# Designing a minibinder for a phage tail assembly protein

The target is a phage tail assembly protein from Eubacteriales.

Target sequence: MENLKDMKQQETAVKEPIAEVPEEQEENKYLIKFRKPFVWEDNTYTEIDLSGLEDMSARDMIQVQRTMERSGSINVLPEMSLEYACIFASKATKMPVEFFQAMPPKEAIKIKNKITNFFYGED

Starting binder sequence: SQSPPEQARVKELIEEMEELVEEVKEVLGGRNPYMVKYAKMLLRVAKNNADDLEVVEFFHGQLALHLRLIKAQ

Here is the predicted structure of the unmutated complex.
């Protein structure tokens, strides 16, 4: 049944929002599982992997901040805003910003909280 | 690639940022813990990028702005 396994791998890669399947031997602290399947543009998503956050740089943070400044607002806590989090998640996952903006609020807040914890580290 | 004057400037900016974080804590007096967390994050990013003066300058500027906005509230 080699063809069935190949079809499963191909279908999984097409339906997952992140291109890579996480390795099974480590707990993936960046994997966010949705409470309910999220349908966006005719695709169903059950999770999103934010592991791309580890590849982002301080210059990426500067770019996100400047993107927000083009909207004309000064924010006391820009990295804690949902708007910032959606843009940053978009860069980390290669998903459109609109994907994150269309999520149910509880899922969007989970993603924001993960990004906030990534920035602030663990004290 | 970072010259000795740039290294000295980075050290100065990071020391100032440490002082600014303490001032954020003092002005808030235990209120609004996320505002302190944000200030600490800006310092951490600058320290982790001490080989890039432009990055350190940016995050120093953001921390100074953060304190000014807190004081204006």

Every structure and binding outcome here is computed, and none is measured.

## The surface around target M61 and I62

In binder helix 2, M41 rests against target M61, E79 and Y120, and V45 against target M61. Rank M41Q+V45F against the running best, the starting design: which is predicted to bind more strongly?

Result: The running best, by a large predicted margin. The variant has no reliable placement on the target. Lost hydrophobic packing or added bulk could be responsible.

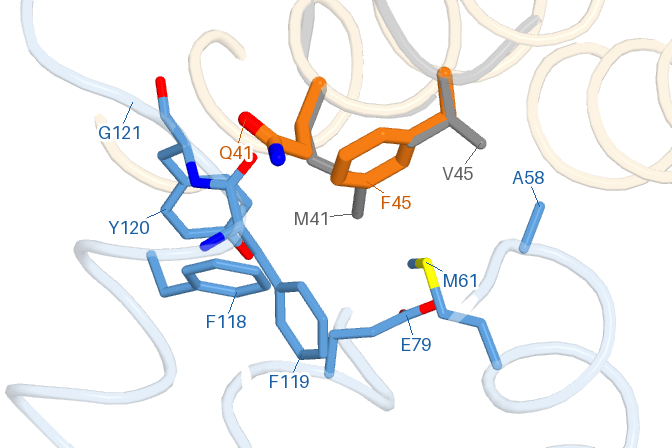
M41Q+V45F laid onto the earlier pose, with old side chains gray, new ones orange and target residues, including M61, E79 and Y120, blue. Only one of the repeated predictions is pictured each time, with dashes for its possible hydrogen bonds; the text goes by what most predictions agree on, which may be fewer bonds.

F58, in binder helix 3, lies against target I62 and Q65. Is F58L a good or a bad idea for binding?

Result: A bad idea; predicted binding drops sharply. No convincing complex forms, which suggests that leucine cannot replace the broad, flat ring.

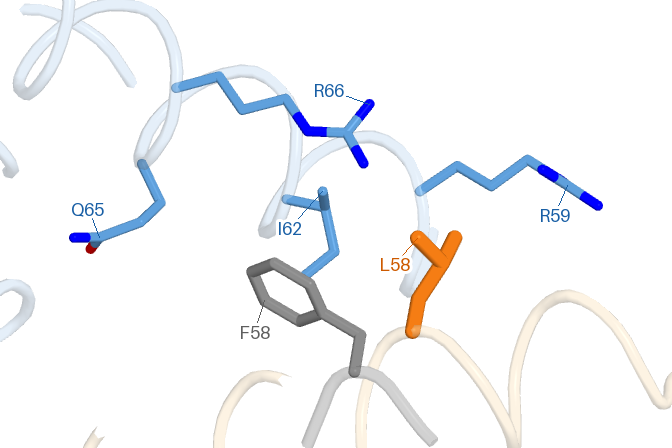
F58L beside target I62 and Q65.

Binder M41 meets target M61, E79 and Y120, while F59 in helix 3 covers target M61 and I62. Is M41A+F59P affinity-enhancing, affinity-reducing or affinity-neutral?

Result: Strongly affinity-reducing in the prediction, with no dependable pose. Alanine removes most of a packing side chain and proline tends to break helices, so either could be at fault.

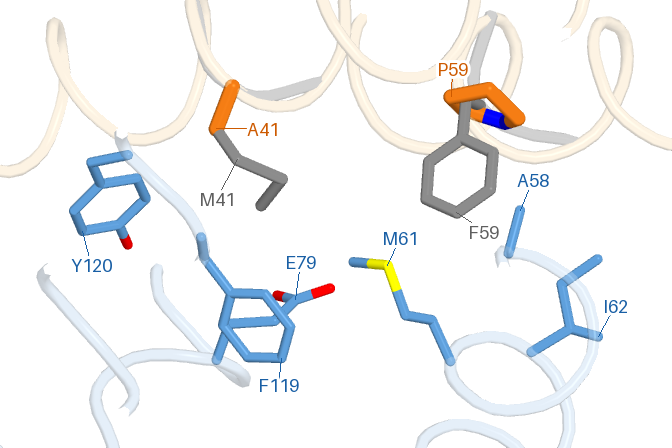
M41A+F59P laid onto the earlier pose, near target M61, I62 and Y120.

Binder R44, in helix 2, grazes target F119, and binder F59 sits on target M61 and I62. Does R44Y+F59V lose affinity?

Result: Yes, much of the predicted affinity is lost, and the binder's placement becomes uncertain. Valine may be too short for this patch, though neither mutation is tested alone.

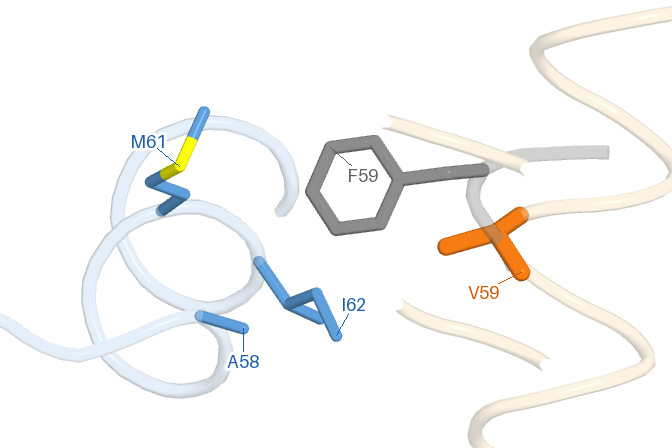
F59V with target A58, M61 and I62.

## The target's E69 to M80 stretch

Y38, in binder helix 2, lies along target L77, P78, E79 and Y120. Q62, in helix 3, brushes target Q65 and E69. Does Y38I+Q62H outperform the running best?

Result: No, it is predicted to underperform. Its contacts cannot be read reliably, but isoleucine may fail to span the surface that tyrosine covers.

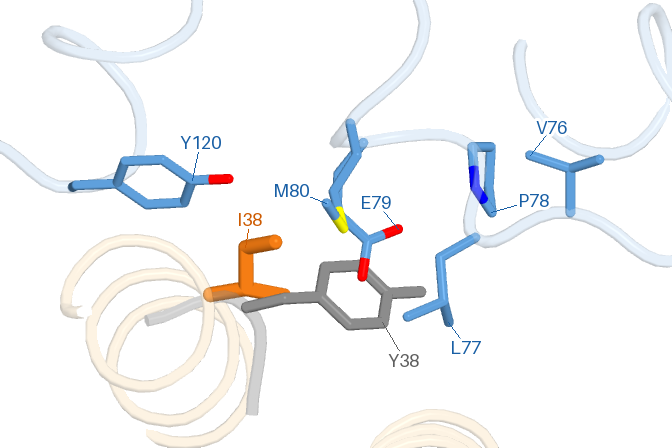
Y38I beside target L77, P78, E79 and Y120.

Y34, in binder helix 2, touches target M80, while L65 in helix 3 has no consistent partner. Weaker or stronger: the binder with Y34V+L65K?

Result: Stronger, as modelled, and this design becomes the running best. V34 keeps the contact with target M80, and K65 forms a salt bridge with target E69. The added charge pair is a plausible reason, but either mutation could contribute. Both carry forward.

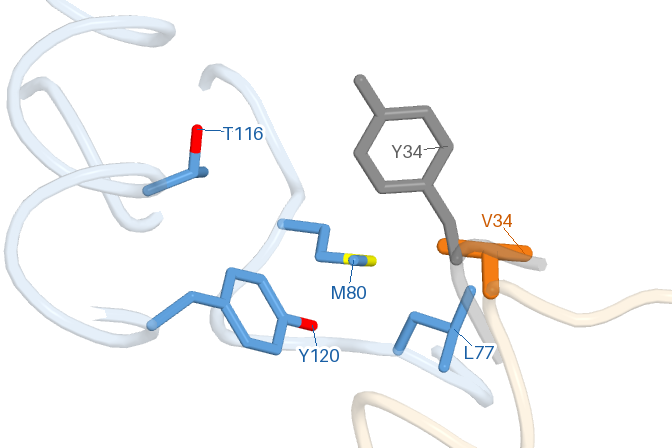
Y34V with target L77 and M80.

## The helix faces and their edges

N49, in binder helix 2, only skims target A58. Rank N49I against the running best: which binds more strongly in the prediction?

Result: The running best is predicted to bind far more strongly. The variant finds no settled pose, a loss that so faint a contact does not explain.

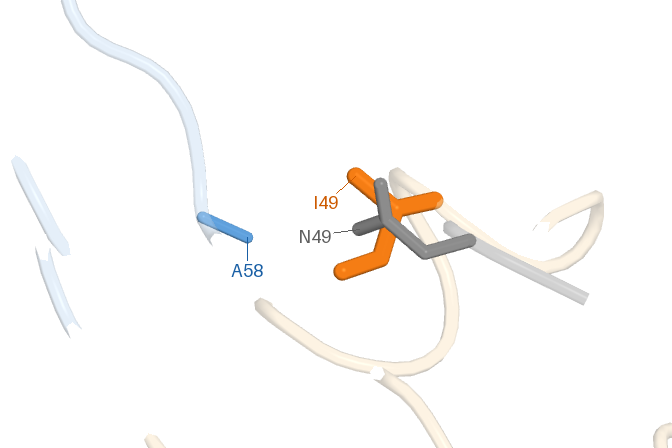
N49I next to target A58.

Binder M41 now contacts target M61, E79, F119 and Y120. Binder R44 hydrogen-bonds to the target's F119 backbone and leans on its Y120. Is M41V+R44K a good or a bad idea?

Result: A bad idea; modelled binding drops. V41 reaches only target Y120, and K44 pairs with target D123 instead. The new salt bridge apparently cannot repay the lost packing and hydrogen bond.

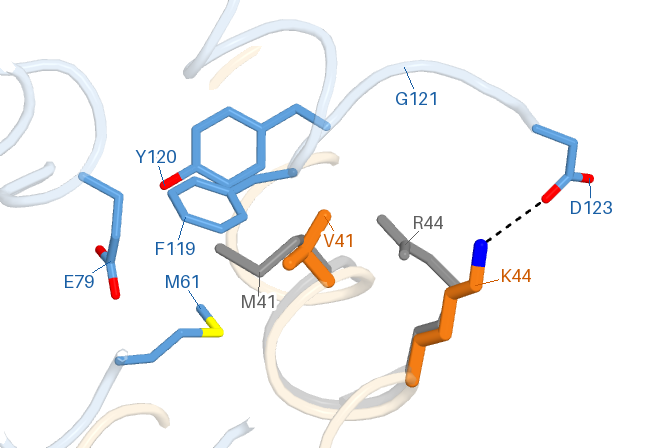
M41V+R44K among target M61, F119, Y120 and D123.

N48, in binder helix 2, makes no lasting contact, while binder F58 covers target I62 and Q65. How would you categorise N48V+F58D: affinity-enhancing, reducing or neutral?

Result: Affinity-reducing, as computed. V48 stays unengaged, and D58 touches target I62 and forms a salt bridge with target R66. Binder F59 gains target A58, but M41 loses target F119 and V45 loses target M61. The charge pair may only partly replace the ring's packing.

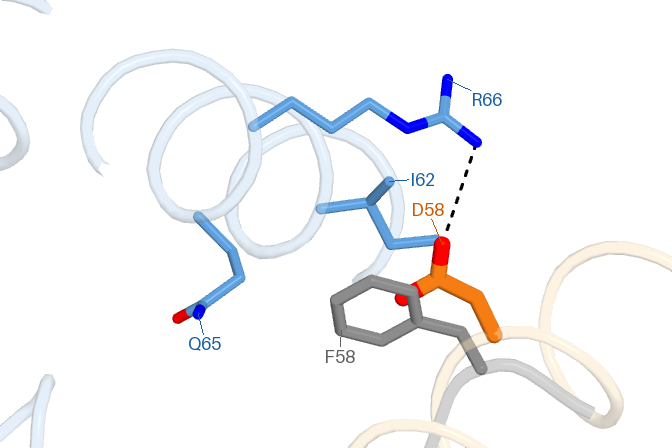
F58D with target I62, Q65 and R66.

M35, in binder helix 2, lightly touches target V76, and E54 in helix 3 forms a salt bridge with target R59. Does M35W+E54Q lose affinity?

Result: No, predicted affinity is about the same, and the running best stays. W35 rests on target L77 and Q54 hydrogen-bonds to target R59. Both positions may be tolerant, or their effects may cancel.

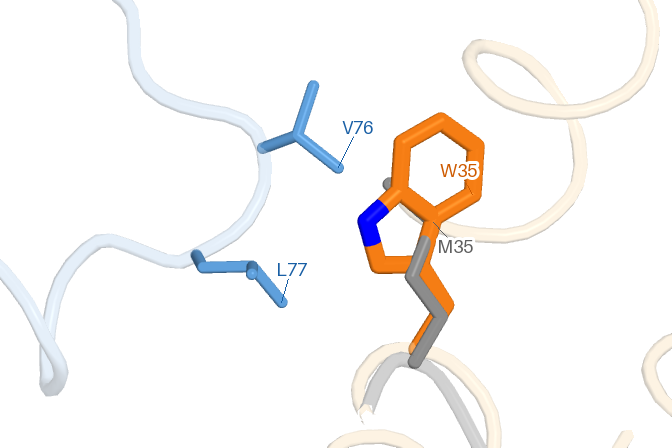
M35W beside target V76 and L77.

Binder V45 meets target M61, and L69 in helix 3 meets target V76. Does V45F+L69F outperform the running best?

Result: No, it underperforms in the prediction. F45 touches target M61 and F119, F69 keeps target V76, and binder Q62 gains a hydrogen bond to target Q65. However, binder M41 and F59 lose target M61, and Y38 loses target P78. The added bulk probably displaces neighbouring side chains.

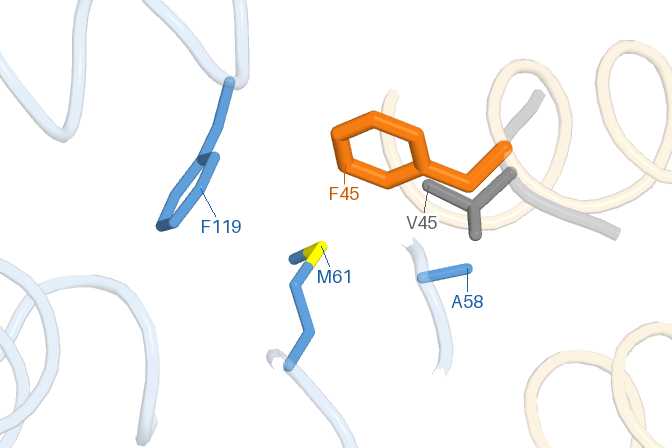
V45F with target A58, M61 and F119.

## Binder helix 3 along target R59 to E69

Binder Q62 makes only glancing contact with target Q65, E69 and P78. Weaker or stronger: the binder with Q62S?

Result: Neither, as predicted, so the mutation is not kept. S62 has no steady partner, and binder M41 slips off target M61. The glutamine seems to contribute little here.

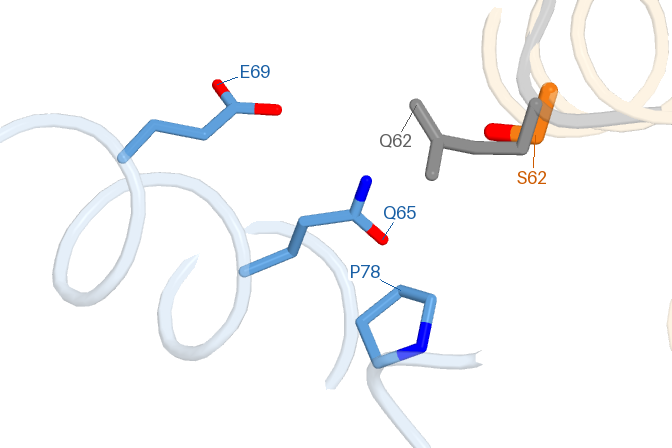
Q62S near target Q65, E69 and P78.

Binder E54 pairs with target R59, and binder F59 lies on target M61 and I62. Rank E54N+F59Y against the running best: which is expected to bind more strongly?

Result: Neither; they look equivalent in the prediction, and the running best stands. N54 just reaches target R59, and Y59 keeps only target I62. Binder M41 loses target M61, V55 loses target R59, and K65 loses its bridge to target E69. The contacts do not explain why this costs so little.

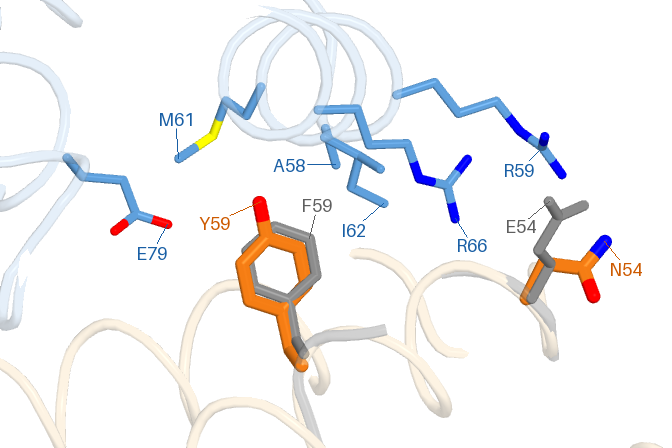
E54N+F59Y with target R59, M61 and I62.

Binder F58 and F59 share target I62, with the first also on target Q65 and the second on target M61. Is F58Y+F59L a good or a bad idea?

Result: A bad idea; computed binding falls steeply, leaving no trustworthy pose. The added hydroxyl at 58, the missing ring at 59, or both may spoil the fit.

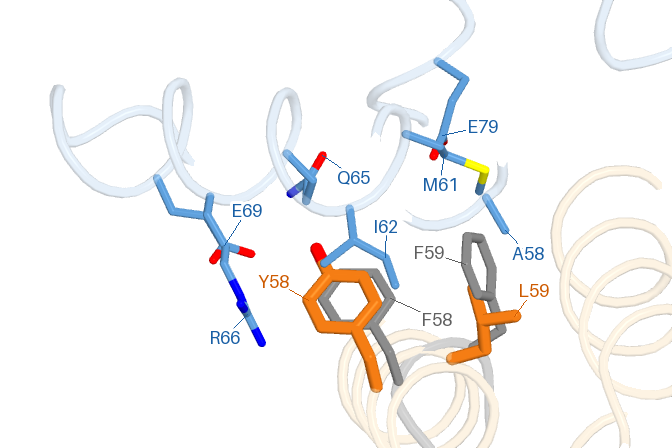
F58Y+F59L around target M61, I62 and Q65.

Binder F58 presses on target I62 and Q65, and binder K65 pairs with target E69. Is F58M+K65N affinity-enhancing, reducing or neutral?

Result: Predicted to be strongly affinity-reducing, with no well-defined complex. Losing the ring is a likely cause, given F58L, though removing the lysine's charge may add to it.

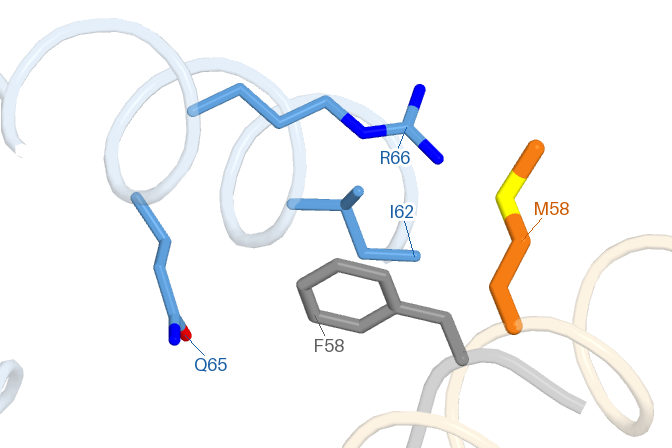
F58M beside target I62, Q65 and R66.

## Around target E79, F119 and Y120

Binder Y38 lies on target L77, P78 and E79, hydrogen-bonding to the last. Binder M41 touches target M61, E79, F119 and Y120. Does Y38K+M41T lose affinity?

Result: Yes, predicted affinity is lost. K38 contacts target L77, forms a salt bridge with target E79 and hydrogen-bonds to the target's V76 backbone. T41 scarcely reaches target F119 and Y120, so lost methionine packing may outweigh whatever lysine offers.

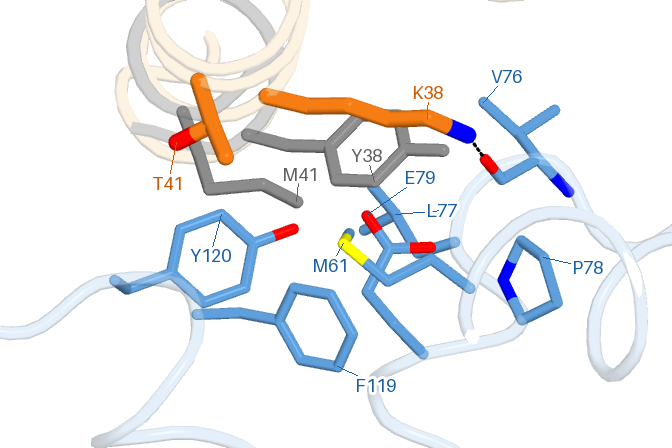
Y38K+M41T among target V76, L77, E79, F119 and Y120.

Binder R44 holds the target's F119 backbone and touches its Y120, while binder Q62 skims target Q65, E69 and P78. Does R44V+Q62D outperform the running best?

Result: No, it is predicted to underperform by a wide margin. V44 loses steady contact, and D62 sits close to target E79. Binder Y38 gains target M80, while M41 loses target M61. Repulsion between the acids and the missing hydrogen bond are both plausible causes.

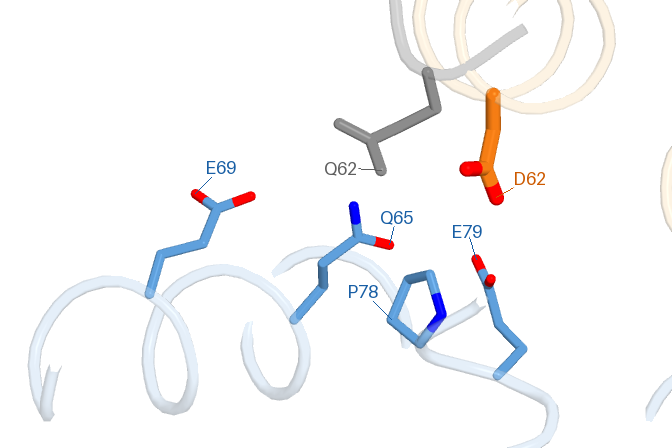
Q62D near target Q65, E69 and E79.

Binder V45 rests on target M61. Weaker or stronger: the binder with V45W?

Result: Weaker, as modelled. W45 spreads over target A58, M61, F118 and F119 and hydrogen-bonds to the F119 backbone. Yet binder Y38 loses its hydrogen bond to target E79, M41 loses that same residue, and F59 loses target I62. The large ring seems to gain contacts at its neighbours' expense.

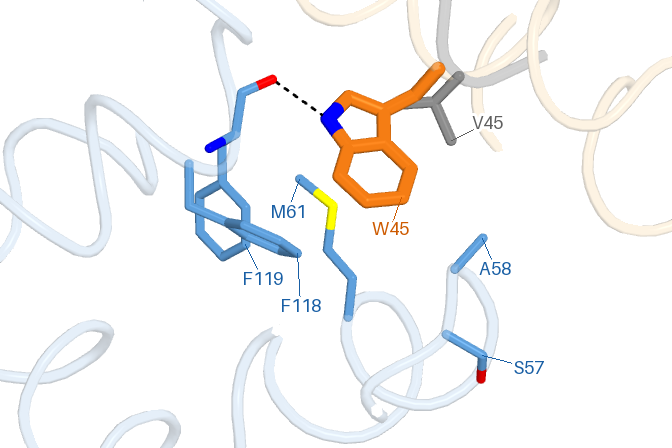
V45W with target A58, M61, F118 and F119.

Binder Y38 runs along target L77, P78 and E79, with a hydrogen bond to E79. Rank Y38R against the running best: which is predicted to bind more strongly?

Result: The variant appears far stronger in the prediction and becomes the running best. R38 still lies on target L77 and P78 and forms a salt bridge with target E79, although binder M41 loses target M61 and F119. Arginine probably suits this site because it covers the nonpolar surface while bringing a positive charge to the acid.

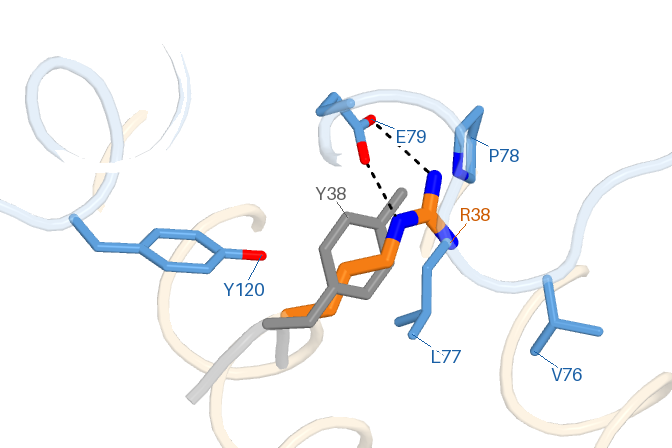
Y38R beside target L77, P78 and E79.

## The whole interface

The best design overall carries Y34V+Y38R+L65K. It is predicted to bind far better than the starting design, with a confidently modelled interface.

Final sequence: SQSPPEQARVKELIEEMEELVEEVKEVLGGRNPVMVKRAKMLLRVAKNNADDLEVVEFFHGQLAKHLRLIKAQ

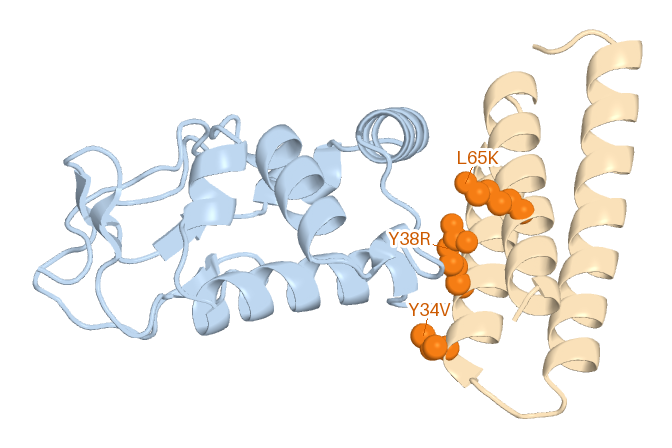
The final complex, with the target pale blue, the binder pale orange and the side chains changed by Y34V+Y38R+L65K as orange spheres.

The predictions favor a hydrophobic centre on target M61, I62 and Y120, bordered by complementary charges. On the binder, that centre calls for phenylalanine at 58, an aromatic ring at 59, methionine at 41 and a compact valine at 45. The evidence for 41 and 59 comes only from paired mutations.

Around the centre, the clearest preference is for arginine at binder position 38, facing target E79. Valine at 34 and lysine at 65 are favored together, and arginine at 44 supplies a hydrogen bond to the target's F119 backbone. Binder D52 and E54 pair with target R59, though 54 also accepts neutral polar side chains in the combinations tried.

The predictions argue against large rings at binder position 45, shorter side chains at 41, replacing F58, proline in helix 3, isoleucine at 49 and an acid at 62, close to target E79. They also caution against adding a contact that dislodges existing ones.